Nanobody designs against a short-chain dehydrogenase/reductase from Pentapetalae

Target sequence, possibly one domain of the protein: MWWFERNDLSGFSASSTAEQVTEGIDGSGLTAIVTGASSGIGFETARVLALRGVHVVMAVRNIAAGNEVQGTIIKENPCAKVNAMELDLSSIASVRKFATEFNSSGLPLNILM

Starting nanobody, numbered sequentially along the chain: EVQLVESGGGVVQPGGSLRLSCVASRITRPILQMAWYRQTPGNQRDWLATINLGGSPNYADSVKGRFTVSRDNAKNTVYLQMNSLRPEDTALYYCRDITRDYWGQGTLVTVSS

The two are predicted to dock like this:
Amino acid sequence: MWWFERNDLSGFSASSTAEQVTEGIDGSGLTAIVTGASSGIGFETARVLALRGVHVVMAVRNIAAGNEVQGTIIKENPCAKVNAMELDLSSIASVRKFATEFNSSGLPLNILM
Amino acid sequence: EVQLVESGGGVVQPGGSLRLSCVASRITRPILQMAWYRQTPGNQRDWLATINLGGSPNYADSVKGRFTVSRDNAKNTVYLQMNSLRPEDTALYYCRDITRDYWGQGTLVTVSS
């Protein structure tokens, strides 16, 4: 939401979007796990990292929502490398299952968000 | 290196059905997500469906209800069942290992009277 200001105000802070901040960065060969990726800041983080060539694993509690978000990203960017995986951070069993499945994929882990 | 080979394309009448297969070979680790795309000349590849390791599918709106993706992990094979085919479905169909960003060679589907 933009500030509602009178003219001459300096109150428009320079908030950089993730897209502006990462412009020109080549993330090819990197793999990121992004928690909370089905909405809000997590979604934007996943989308922008994928735009920059990063392989993004979206760690989500609701896998159906994660799959929907994955489809949205891939529809807009067909070359995006985005995968949804179920993760419930409140469950040690879920965390162990996630780690086992991720390790079995052979992907590196370069970024954890 | 994973190798993906699509098959099952051909010529079919409008309203007809085809079943595409994508066989993955040279696999040393499970493929977390497989996807189907299609491409017409001069256009980007369009995403159609994904299916995760557990068999949970996701579809683009344009094919939901007509196409069904499935996988047989023992055979390292992913299928695309295409029903109620239309001339607009004429395209080169690709499978993709999203995790490793590998593509098959494509199989041609022509829907024509």

Every structure and every effect on binding here is a computed prediction, not a measurement.

1. Might the L32R variant be expected to bind the target more poorly? Result: Yes, poorer binding is expected, and the starting design stays. Binder L32, in CDR1, rests against the helical target residue S105, whereas the arginine variant cannot be placed reliably. A long, charged side chain may be a poor substitute for a compact hydrophobic one here.

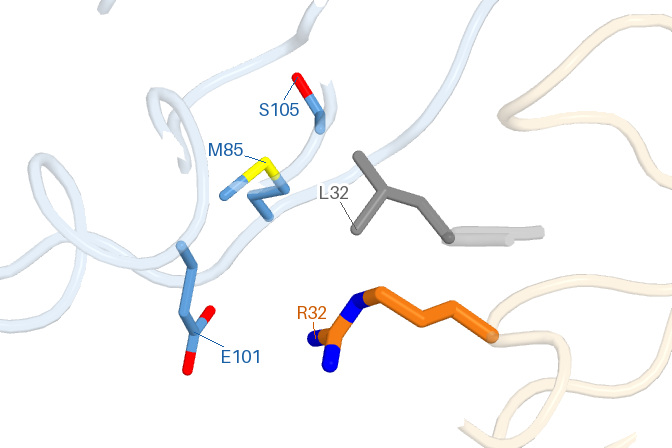
L32R near target M85, E101 and S105, with the old side chain gray, the new one orange and the target's residues blue. These views use one predicted model apiece and draw its polar contacts as dashes; the text follows the consensus of the predictions, so the two can differ.

2. What's the predicted binding verdict on R29Y/Q33Y/D101Y? Result: Unfavorable, with weaker binding, so the replacements are dropped. In CDR1, R29 hydrogen-bonds to the backbone of target N103 and lies along S104 to G106, while Q33 bonds to target Q70 and touches N83. In CDR3, D101 meets target K81. With the tyrosines the binder's position becomes uncertain, and no single replacement can be blamed.

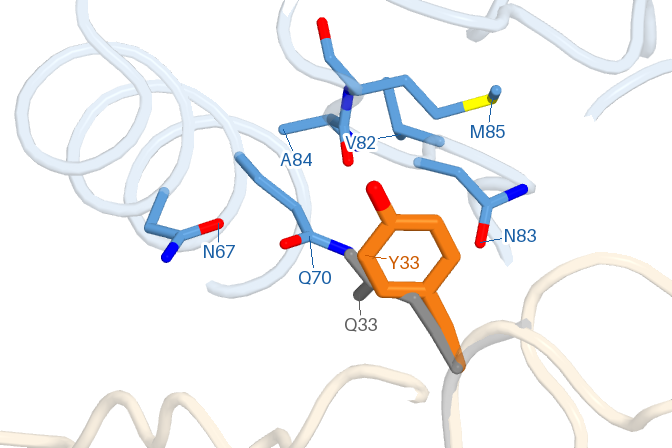
Q33Y, laid onto the earlier design's pose, near target Q70, V82, N83 and M85.

3. Is modelled binding preserved in the T50R variant? Result: No, it's reduced, and threonine stays. This CDR2 residue only grazes target Q70, and arginine yields no dependable complex. A light contact need not mean spare room, and the added length or charge may be hard to accommodate.

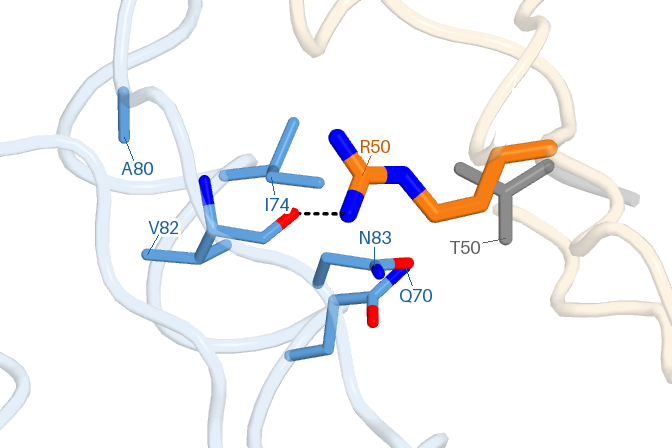
T50R near target Q70, I74 and V82.

4. Is R29I/T50K/I98T predicted to be a weaker or stronger partner for the target? Result: Weaker, it appears, and it is set aside. R29 loses its hydrogen-bonding side chain, and I98, which lies against target K81 from CDR3, becomes smaller and polar. No trustworthy arrangement emerges. Another long cation at binder position 50 echoes T50R, though its effect is not isolated.

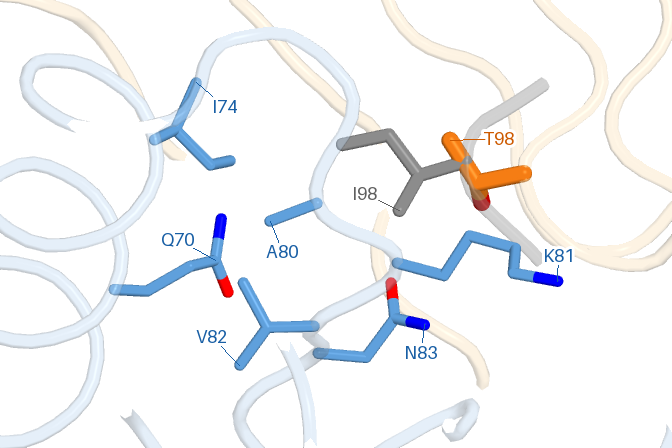
I98T near target K81, V82 and N83.

5. Should we expect I98L to bind more poorly? Result: No; predicted binding is similar, and isoleucine is retained. Where I98 leans on target K81, L98 makes a backbone hydrogen bond to target H55, and neighboring binder T99 loses its packing against target H55 and L107. The gain and losses plausibly cancel.

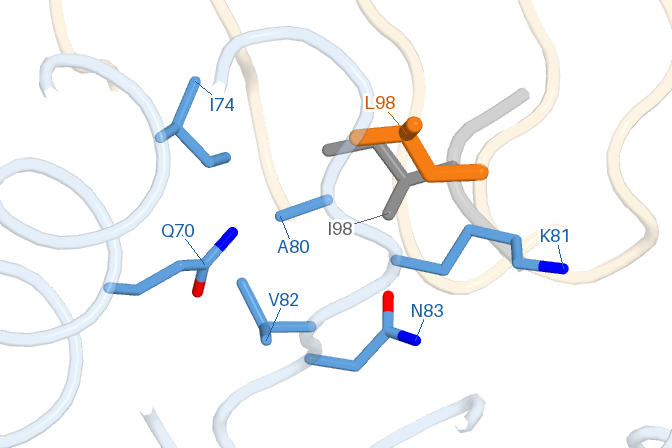
I98L near target K81, V82 and N83.

6. What's the computed verdict on N52L/R100K? Result: Unfavorable, meaning weaker binding, and neither is kept. N52 in CDR2 brushes target I63 and N67, and R100 in CDR3 brushes target S105. The variant has no clear placement, so the contacts cannot tell us which replacement is responsible.

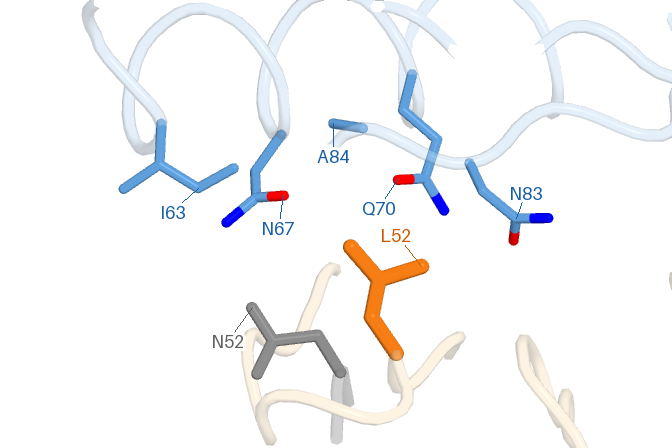
N52L near target I63, N67 and Q70.

7. Does R100H preserve predicted binding? Result: It preserves and improves it, becoming the best design so far. Arginine hardly reaches target S105, but histidine hydrogen-bonds to that residue's backbone. The shorter, more rigid side chain may present its polar group better, outweighing the lost contact between binder T99 and target H55.

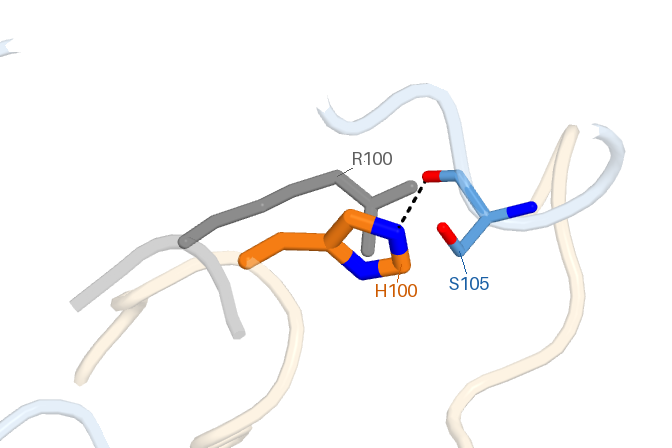
R100H beside target S105.

8. With H100 in place, is P30Q/N52K/S56K a weaker or stronger partner? Result: Far stronger, the prediction says, and all three carry forward. In CDR1, Q30 keeps proline's contact with target S104 and adds a backbone-to-backbone hydrogen bond, perhaps using the amide hydrogen that proline lacks. In CDR2, K52 turns a faint contact into hydrogen bonds with target N67, Q70, N83 and the A84 backbone, while K56 gives up serine's bond to N67. Binder D101 also gains a salt bridge with target K81. Lysine's reach across helix and strand looks valuable, but the credit belongs to the set.

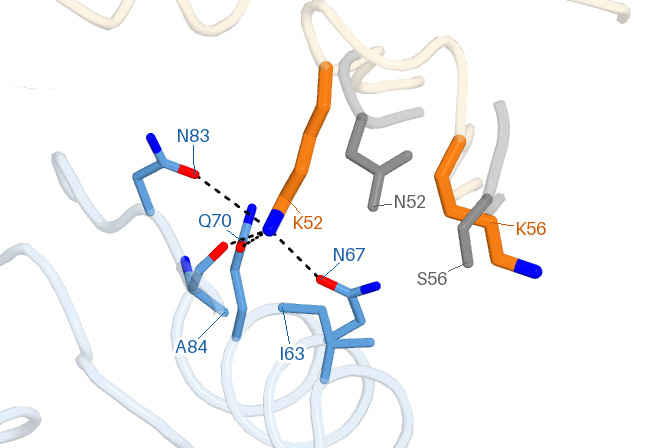
N52K and S56K near target N67, Q70, N83 and A84.

9. Might R29K/Q30L/I98S be expected to bind more poorly? Result: No; binding should be similar, and the best design so far stands. K29 keeps arginine's contact with target S105 but not G106. L30 retains the backbone bond to target S104 and also reaches E101, suggesting that this bond does not require glutamine. S98, like isoleucine here, scarcely engages the target. Binder L32 gains contact with target M85, while the salt bridge to K81 disappears.

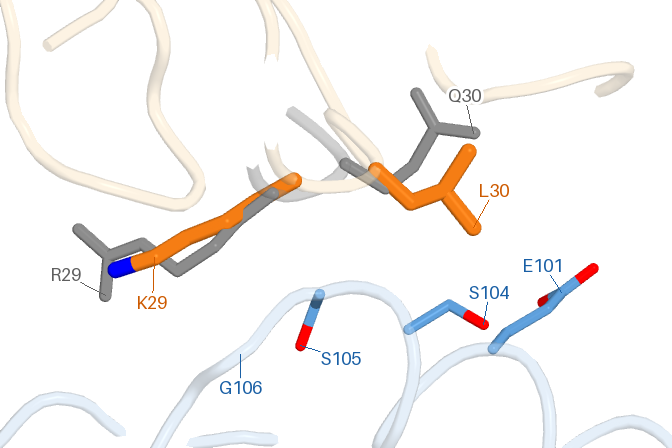
Q30L and R29K near target E101, S104, S105 and G106.

10. What's the predicted verdict on L32G? Result: Unfavorable, with weaker binding, so leucine stays. L32 now nestles against target E101 and S105, and glycine holds no lasting contact. Binder R29 also loses target S105 and G106, and Q30 loses its backbone bond to S104. Leucine seems both to fill space and to steady CDR1 against this helix.

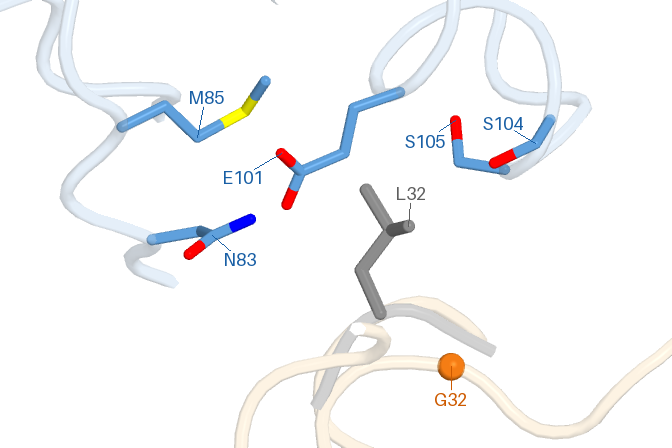
L32G near target M85, E101 and S105.

11. Is modelled binding preserved in T99N? Result: Yes, essentially preserved, though the replacement is not adopted. In CDR3, threonine bonds through its backbone to target H55 and touches L107. Asparagine also bonds to H55 and lies against it and N83. Binder H100 picks up the L107 contact, but salt bridges to target K75 and K81 are lost, so this looks like an even trade.

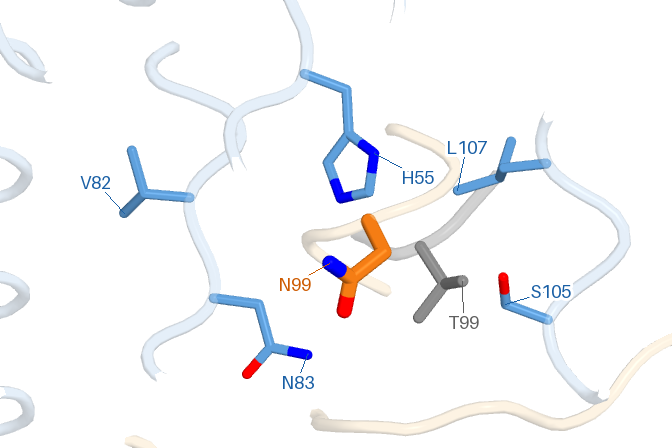
T99N near target H55, N83 and L107.

12. Is K56R a weaker or stronger partner? Result: Stronger, by prediction, and it becomes the best design so far. Lysine skims target N67, and arginine skims both N67 and I63. Elsewhere, binder R96 in CDR3 gains a hydrogen bond to the backbone of target P78. These small changes do not clearly explain the improvement.

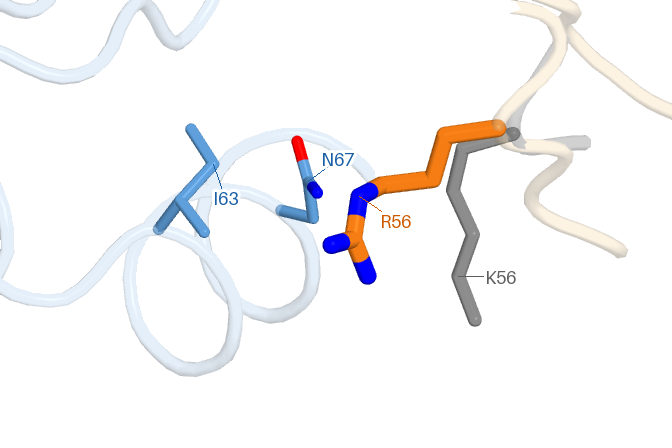
K56R near target I63 and N67.

13. Might K52Q be expected to bind more poorly? Result: Yes, much poorer binding is expected, and lysine stays. Glutamine still bonds to target N67 and the A84 backbone, and touches I63, but loses Q70 and N83. Binder L32 and I98 also lose contacts with target E101 and K81, respectively. This lone replacement suggests that lysine's length and charged tip matter, and that polarity alone is insufficient.

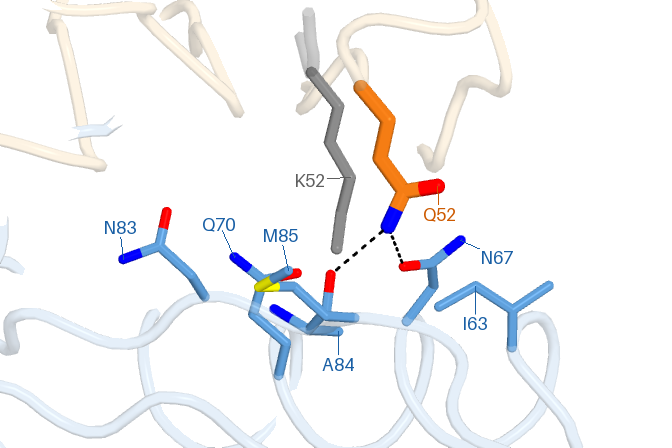
K52Q near target N67, Q70, N83 and A84.

14. What's the computed verdict on Q33A/N58Y/T99I? Result: Very unfavorable, with far weaker binding, and the set is discarded. Alanine abandons Q33's hydrogen bonds to target Q70 and the V82 backbone and only just reaches N83. In CDR2, Y58 still bonds to target N67, as asparagine does through that residue's backbone. I99 keeps threonine's contacts and adds target K81. The emptied space at binder position 33 is the likeliest cause, but it is not tested alone.

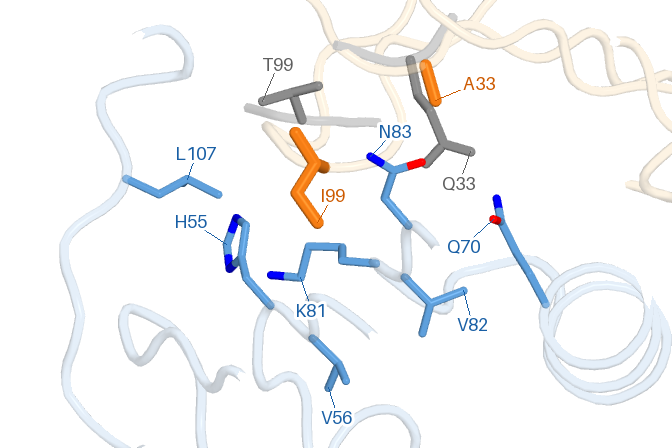
T99I and Q33A near target H55, Q70, K81, N83 and L107.

15. Is predicted binding preserved in R29N? Result: Yes, it is about the same, and arginine remains. Both side chains rest against target S105 and G106, where the helix gives way to a loop. Neither length nor positive charge seems essential for this contact.

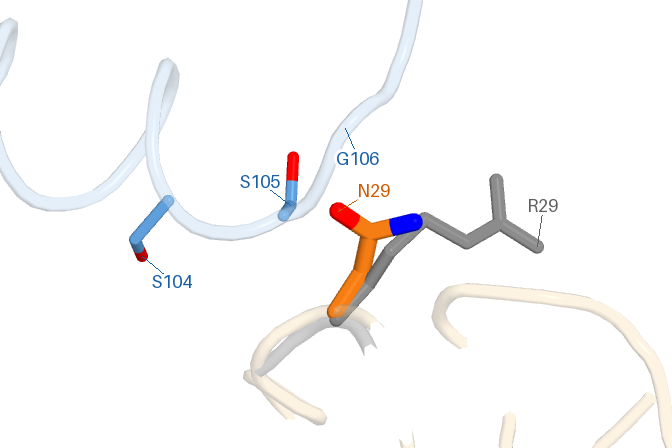
R29N near target S104, S105 and G106.

16. Is Q30I/K52T a weaker or stronger partner? Result: Weaker, the model suggests, so neither carries forward. I30 keeps the backbone bond to target S104 and spreads onto E101 and S105. The short T52 loses lysine's whole hydrogen-bond network and merely brushes target N67. Given the K52Q result, losing lysine is the more probable cause.

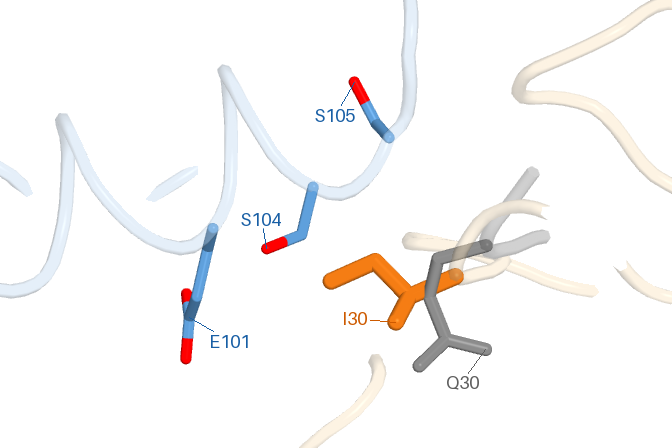
Q30I near target E101, S104 and S105.

17. Might Q33W/D101W be expected to bind more poorly? Result: No; it should bind better, and it becomes the best design so far. W33 trades bonds to target Q70 and V82 for packing across strand residues V57, N83 and M85, plus a bond to the A84 backbone. Binder W101 gives up the salt bridge with target K81, but lies against K81 and H55 and hydrogen-bonds to H55.

The binder shifts. Its K52 leaves target N67 and forms a salt bridge with target E101, its N58 gains a bond to Q70, and its framework Y37 leaves P78. Broad rings that can also donate a hydrogen bond may suit these strands, though neither tryptophan is tested alone. The earlier tyrosines, in a different background and alongside R29Y, caution that not just any aromatic need work.

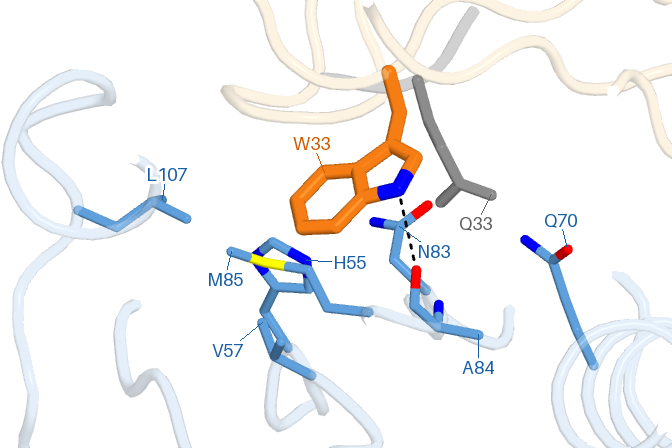
Q33W near target V57, N83, A84 and M85.

18. What's the predicted verdict on L32F/I98V? Result: Very unfavorable, with much weaker binding, and both are dropped. L32 sits among target M85, E101 and S105, and I98 bonds through its backbone to target N83. The variant has no reliable placement. Phenylalanine may crowd leucine's niche, but valine's contribution cannot be separated out.

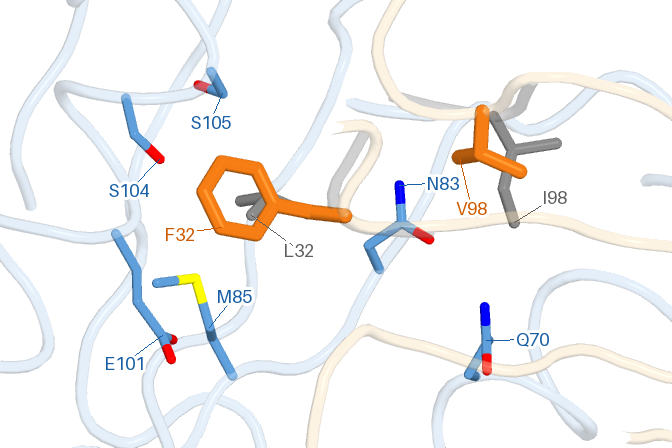
L32F and I98V, laid onto the earlier design's pose, near target N83, M85, E101 and S105.

The best design overall comes from design 17 and carries P30Q/Q33W/N52K/S56R/R100H/D101W. Its interface is modelled with confidence, and it is predicted to bind far better than the start.

Final sequence: EVQLVESGGGVVQPGGSLRLSCVASRITRQILWMAWYRQTPGNQRDWLATIKLGGRPNYADSVKGRFTVSRDNAKNTVYLQMNSLRPEDTALYYCRDITHWYWGQGTLVTVSS

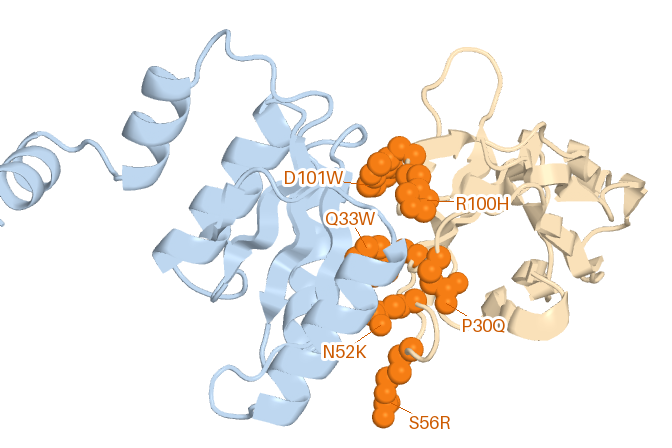
The whole final complex, with the target pale blue, the binder pale orange and side chains that differ from the start as orange spheres.

What does this target want from a binder? The predictions favor covering its strands with the pair W33 and W101, which together span target H55, V57, K81, N83 and M85. They favor a long, positive lysine at binder position 52, finally paired with target E101, and a medium-sized hydrophobic leucine at 32, between target M85, E101 and S105.

Near the end of that target helix, they favor backbone hydrogen bonds, to S104 from a non-proline residue at binder position 30 and to S105 from histidine at 100. Along the other helix, binder N58 bonds to target N67 and Q70, and framework W47 covers G71 and I74. Arginine is preferred to lysine at binder position 56, for unclear reasons.

Binder positions 29, 98 and 99 tolerate some replacements, at least before the shift. The predictions argue against glycine or arginine at 32, arginine at 50, and shorter, neutral residues at 52. Less certainly, because they come with other replacements, phenylalanine at 32, alanine at 33 and lysine at 50 are also best avoided.